# Side-chain changes in a minibinder against a *Hyalangium* acyl carrier protein

The starting design is a 67-residue minibinder that lays its first helix across an acyl carrier protein from *Hyalangium*, with support from its second helix. The target sequence may represent a single domain.

Target: MHRLEPAPRRGPALDRDELVAWMQDAIREIRLDLSREQVEEEASLVHDLGFDSLALEGLMARVKARFPSVDLTPWYMRAAQHGQDSLATLVDFLLQMDARNPPREGDET

Starting design: SKKIRAIEFIKIIIEVLEKEIEEKIEEAEEEENDEEIIEEIRQLEEAIDFLRRQIRELIREIIEELQ

Computed backbone of the complex, before any changes:
Amino acid sequence: MHRLEPAPRRGPALDRDELVAWMQDAIREIRLDLSREQVEEEASLVHDLGFDSLALEGLMARVKARFPSVDLTPWYMRAAQHGQDSLATLVDFLLQMDARNPPREGDET
Amino acid sequence: SKKIRAIEFIKIIIEVLEKEIEEKIEEAEEEENDEEIIEEIRQLEEAIDFLRRQIRELIREIIEELQ
């Protein structure tokens, strides 16, 4: 019931280690066949973990649920340009976006 | 080769973005304030156009390597 309050607050800065662990859990919930050791920070989602478009979409839906205002398009573009689609690149992207866009200032009732 | 793998990765990304557009179109039909959603769709279309150009550039590079 309280999935709406995982950490929408800006007060505590995101902890990279916590975000990595969260992302690893999300990946394994989508891909139940992956071991924890396989889902390491530098593993490529597509090339190492075998993500297809459905799996990638499922992961990004979970990212958007936690970070409702995030725009993932820049991450897709960077990953395509540099061939780097690891969990670490996504986590670092989210940390950068969260630091630049604290709890939505225009989100008012 | 790495270029072929990059093309395959980009095609996967395009498929994801196309599905996101479909979902946003449905969302826009259901909401009164759809201006932000329409702008998001436009941005996704621009991203897809860019990615398709990257595929064409990679193909051109592969052809040049064969010469």

Binder residues Phe9, Ile10, Ile12, Ile13, Val16 and Leu17 form a hydrophobic face against a target surface that includes Val46, Leu56, Tyr76 and Ala80. Polar contacts flank this face, while the second helix covers the target's Met77. All structures, and the effect of every change, are computed rather than measured. Each variant is built on and compared with the best design so far, called the current lead.

## 1. L17V and L51Y

Together, L17V and L51Y are predicted to impair binding. The original leucines rest against the target's Tyr76 and Met77, respectively. Valine shortens the first side chain, and tyrosine makes the second bulkier and more polar. The variant cannot be placed reliably, and either change could be responsible.

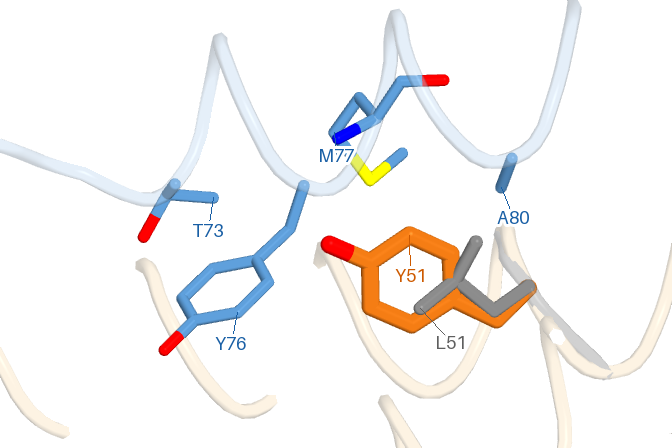
L51Y overlaid on the earlier pose near target Tyr76 and Met77, with the old side chain gray, the new one orange and target residues blue. Only one of the repeated predictions is pictured each time, with dashes for its possible hydrogen bonds; the text follows the consensus of the predictions, so the two can differ.

## 2. V16K

V16K is computed to be strongly unfavorable. Binder Val16 nestles among the target's Ser53, Leu56, Glu57 and Tyr76. Although lysine might pair with Glu57, no dependable pose emerges, suggesting that a long, charged side chain fits this site poorly.

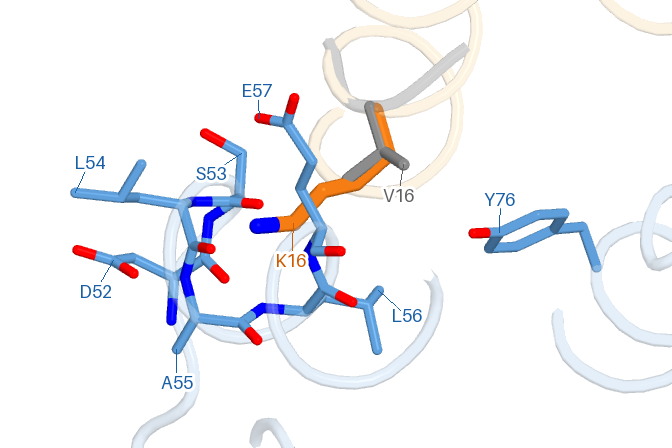
V16K overlaid on the earlier pose near target Ser53, Leu56, Glu57 and Tyr76.

## 3. I10L and V16I

Combining I10L with V16I is predicted to diminish binding. Both preserve hydrophobicity, but one reshapes the side chain touching target Ala80 and the other enlarges the one beside target Leu56. Shape may therefore matter, though the pose is uncertain and the two effects cannot be separated.

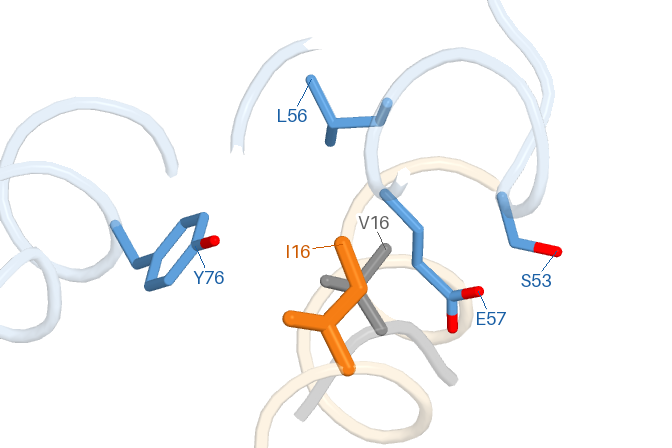
V16I beside target Ser53, Leu56, Glu57 and Tyr76.

## 4. I12K

A lysine at binder position 12, I12K, is predicted to impair binding. Ile12 lies against the target's Val46 and Ser53, whereas the variant finds no convincing placement. Putting a charge against the nonpolar valine is a plausible cost.

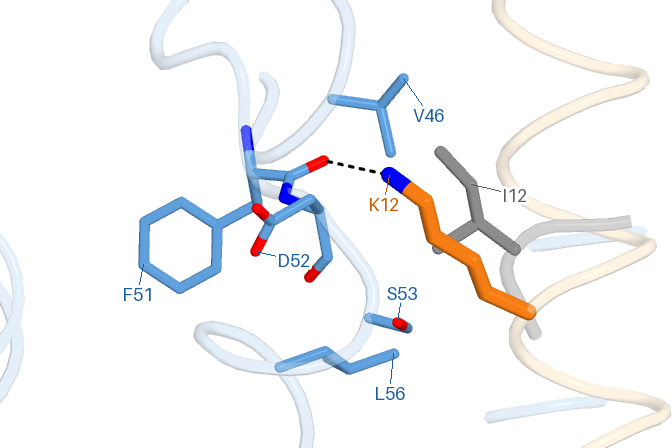
I12K near target Val46, Asp52, Ser53 and Leu56.

## 5. E20Y

E20Y leaves predicted binding essentially unchanged. The salt bridge from binder Glu20 to target Lys64 gives way to a hydrogen bond from tyrosine to the same lysine. A neutral polar partner apparently serves about as well, and the current lead keeps its glutamate.

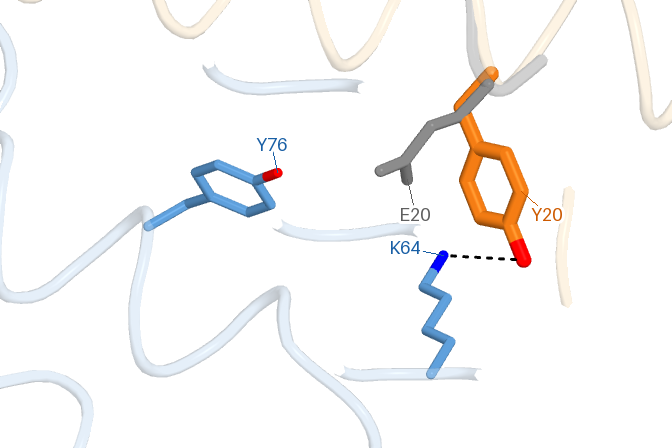
E20Y with target Lys64 and Tyr76.

## 6. R5Q

R5Q is predicted to improve binding, and the variant becomes the current lead. Binder Arg5 lies against target His47 and makes a backbone hydrogen bond to it, while the shorter, neutral glutamine only grazes that residue. These contacts do not explain the gain.

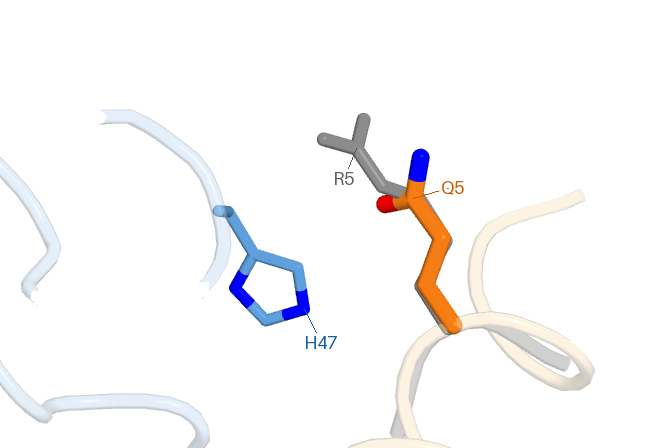
R5Q beside target His47.

## 7. I12H

For I12H, the computed effect is highly unfavorable. A flat, polar ring replaces the branched hydrocarbon that touches target Val46 and Ser53, and the binder's position becomes uncertain. As with lysine, the loss of nonpolar packing is a likely cause.

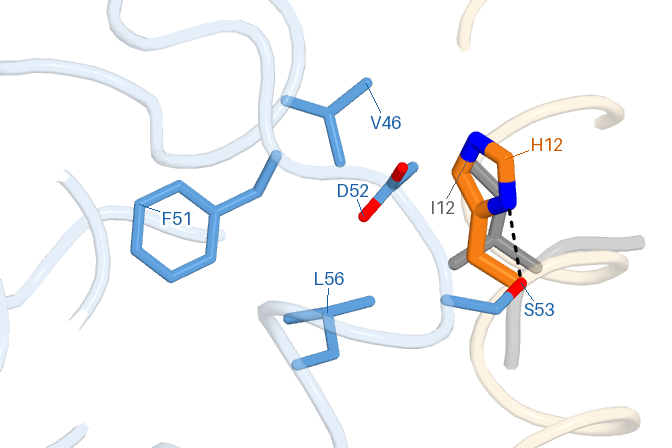
I12H near target Val46, Asp52, Ser53 and Leu56.

## 8. L44F and A47G

L44F and A47G, both in the binder's second helix, are jointly predicted to diminish binding. Leu44 brushes target Thr73, and Ala47 rests on target Met77. Phenylalanine adds bulk, while glycine removes a methyl group and tends to destabilize helices. Either could matter, and no reliable pose is available to distinguish them.

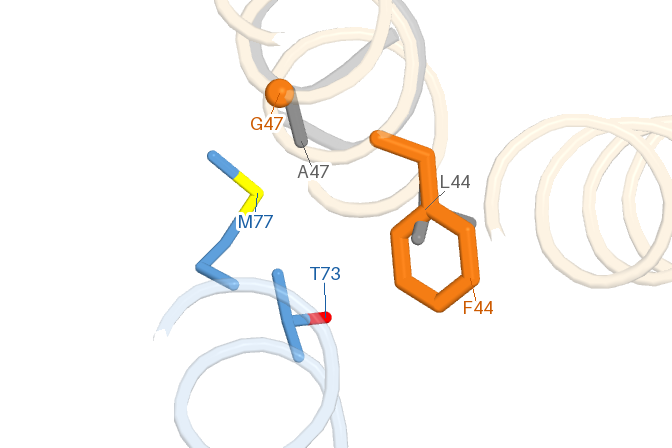
L44F and A47G with target Thr73 and Met77.

## 9. V16I

On its own, V16I is computed to be unfavorable. Isoleucine keeps the contacts with target Leu56, Glu57 and Tyr76 but loses the one with Ser53. Taken with the lysine variant, this suggests a site with little room for anything larger than valine.

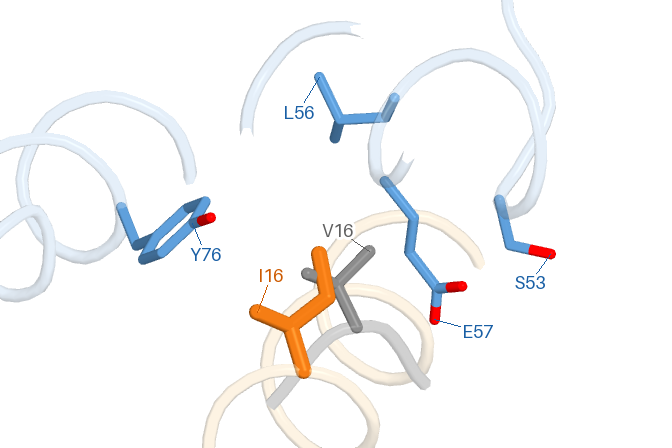
V16I among target Ser53, Leu56, Glu57 and Tyr76.

## 10. L17Y

L17Y is predicted to impair binding. The new tyrosine stays against target Tyr76 and adds a hydrogen bond to target Thr73, while binder Phe9 gains contact with target Trp75 and Tyr76. However, binder Ile13 parts from target Ala80, and binder Val16 from Tyr76. The larger ring appears to shift the helix at a cost that the new contacts do not repay.

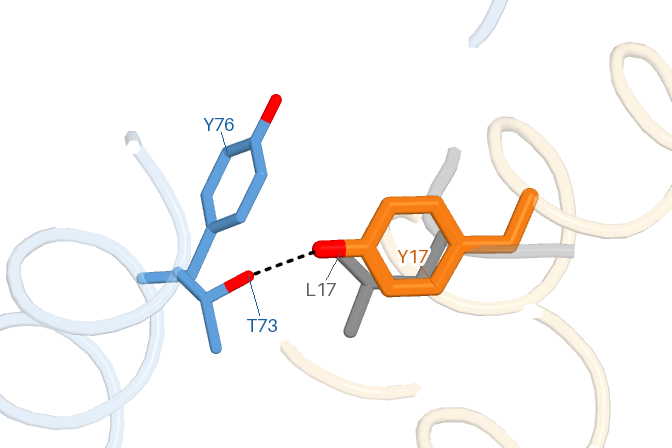
L17Y with target Thr73 and Tyr76.

## 11. I13S and E15D

The pair I13S and E15D is predicted to boost binding greatly, and both changes enter the current lead. Binder Ser13 still touches target Tyr76 but, unlike isoleucine, does not reach Ala80. The shorter Asp15 gives up glutamate's hydrogen bond to target Ser53 and scarcely meets it.

Elsewhere, binder Phe9 gains contact with target Trp75, and binder Ala47 with target Thr73. Binder Val16 and Leu51 lose touch with target Tyr76 and Met77, respectively. Smaller side chains may let the helices settle into a better fit, but neither change can be credited individually.

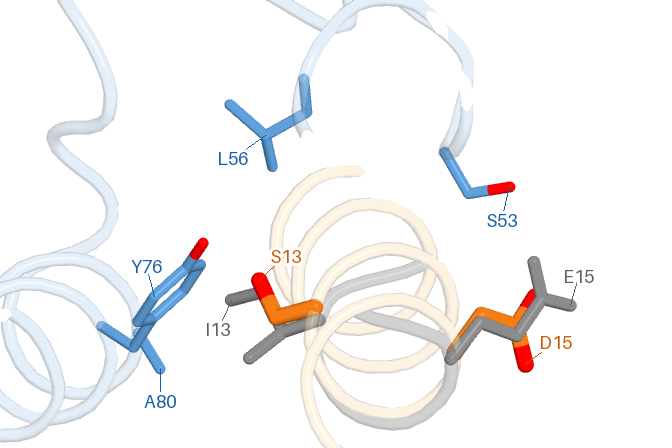
I13S and E15D with target Ser53, Leu56, Tyr76 and Ala80.

## 12. I12H

In this new background, I12H is predicted to diminish binding sharply. Binder Ile12 now spans the target's Val46, Asp52, Ser53 and Leu56, of which histidine retains only Ser53 and Leu56. The ring seems unable to fill the site as isoleucine does.

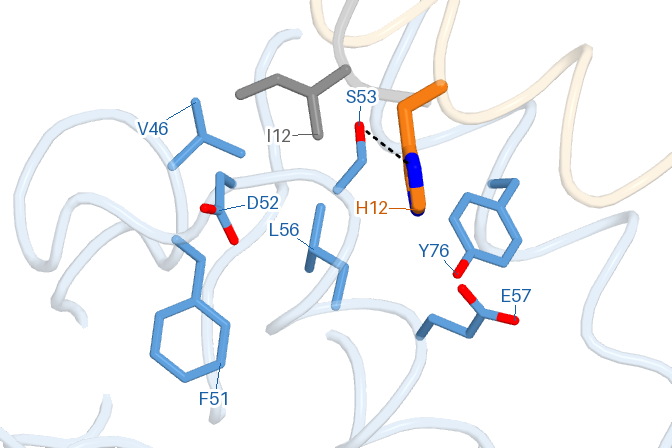
I12H with target Val46, Asp52, Ser53 and Leu56.

## 13. S13E

S13E is computed to be very unfavorable. Binder Ser13 sits against target Tyr76, and with glutamate the complex has no trustworthy pose. A longer, charged side chain probably crowds the aromatic ring and is costly to remove from water.

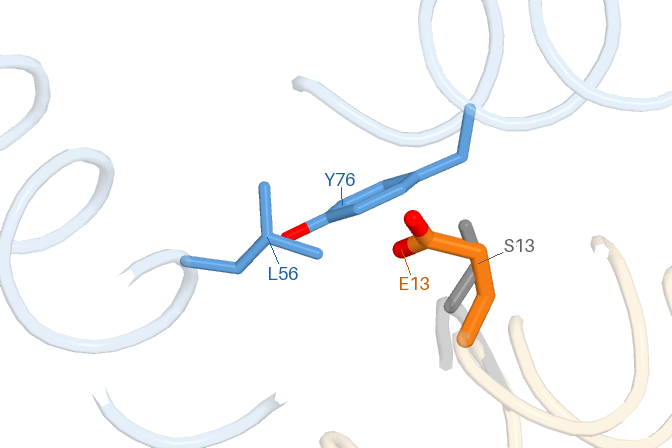
S13E near target Leu56 and Tyr76.

## 14. A6K

A6K is predicted to improve binding and is carried into the current lead. Binder Ala6 makes only glancing contact with target Ala80. Lysine reaches farther, forming a hydrogen bond to the backbone of target Gln81 and lying against Gly83. Its amino group likely suits the carbonyl oxygens exposed where this target helix ends.

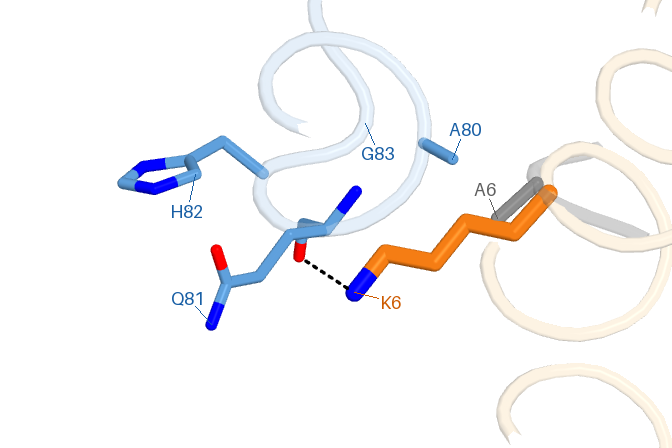
A6K beside target Ala80, Gln81, His82 and Gly83.

## 15. I12H and Q54L

Pairing I12H with Q54L is predicted to impair binding severely. Histidine forms hydrogen bonds to target Ser53 and Tyr76 and touches Leu56 and Glu57, but abandons isoleucine's contacts with Val46 and Asp52. Binder position 54 remains marginal, skimming target Ala80 with either side chain.

Binder Val16 regains target Tyr76, but binder Lys6 loses Gln81 and Gly83. A backbone hydrogen bond from binder Gln5 to target His47, present in the current lead, also disappears. The earlier variants make histidine the likelier cause, although Q54L is not examined alone.

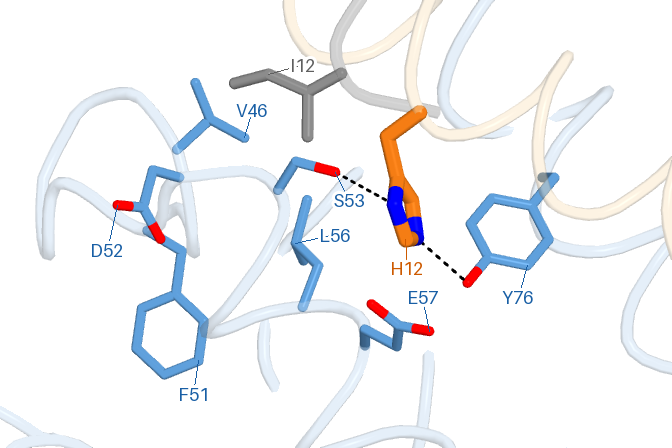
I12H with target Val46, Ser53, Leu56, Glu57 and Tyr76.

## 16. L17S

With L17S, the computed effect is strongly unfavorable. Binder Leu17 leans on target Tyr76, and the serine variant cannot be positioned with confidence. Serine is probably too short and polar to cover the ring. Since tyrosine also fares worse, a medium-sized aliphatic side chain appears to fit best.

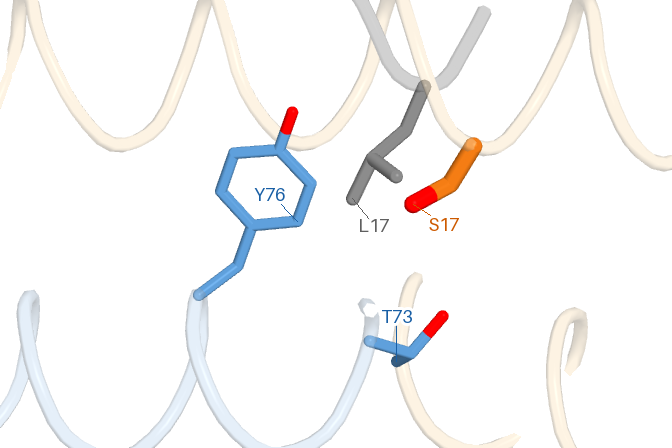
L17S near target Thr73 and Tyr76.

## What the target favors

The best design overall is variant 14, which carries R5Q, A6K, I13S and E15D. Its interface is modelled with confidence, and its predicted binding is much better than that of the starting design.

Final design: SKKIQKIEFIKISIDVLEKEIEEKIEEAEEEENDEEIIEEIRQLEEAIDFLRRQIRELIREIIEELQ

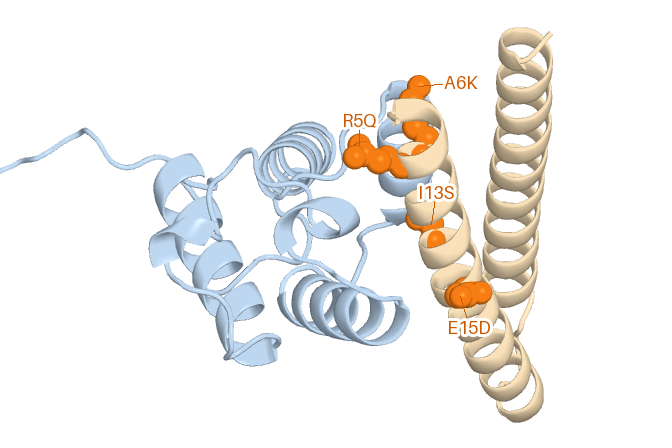
The final complex, with the target pale blue, the binder pale orange and side chains that differ from the start as orange spheres.

The predictions favor a closely fitted, mostly hydrophobic face on the binder's first helix. Phe9, never varied, spans the target's Val46, Trp75, Ala79, Ala80 and Asp85, and Ile10 adds contact with Ala80. Isoleucine suits binder position 12 over target Val46 and Leu56, and compact valine suits position 16 beside Leu56. Target Tyr76 is well served by binder Leu17 and a small Ser13, the latter introduced together with Asp15. From the second helix, binder Leu44, Ala47 and Phe50 cover target Thr73 and Met77.

Polar side chains are favored around the rim. Binder Gln5 meets target His47, and binder Lys6 reaches the backbone of target Gln81. Binder Lys19 and Glu20 form salt bridges with target Glu57 and Lys64, respectively, although tyrosine does about as well at position 20. Binder Glu23 lies near the like-charged target Glu57, a possible repulsion that remains untested.

The predictions argue against lysine or histidine at binder position 12, glutamate at 13, the larger isoleucine or lysine at 16, and serine or tyrosine at 17. In the center of this interface, they favor preserving nonpolar fit over adding hydrogen bonds that disturb it.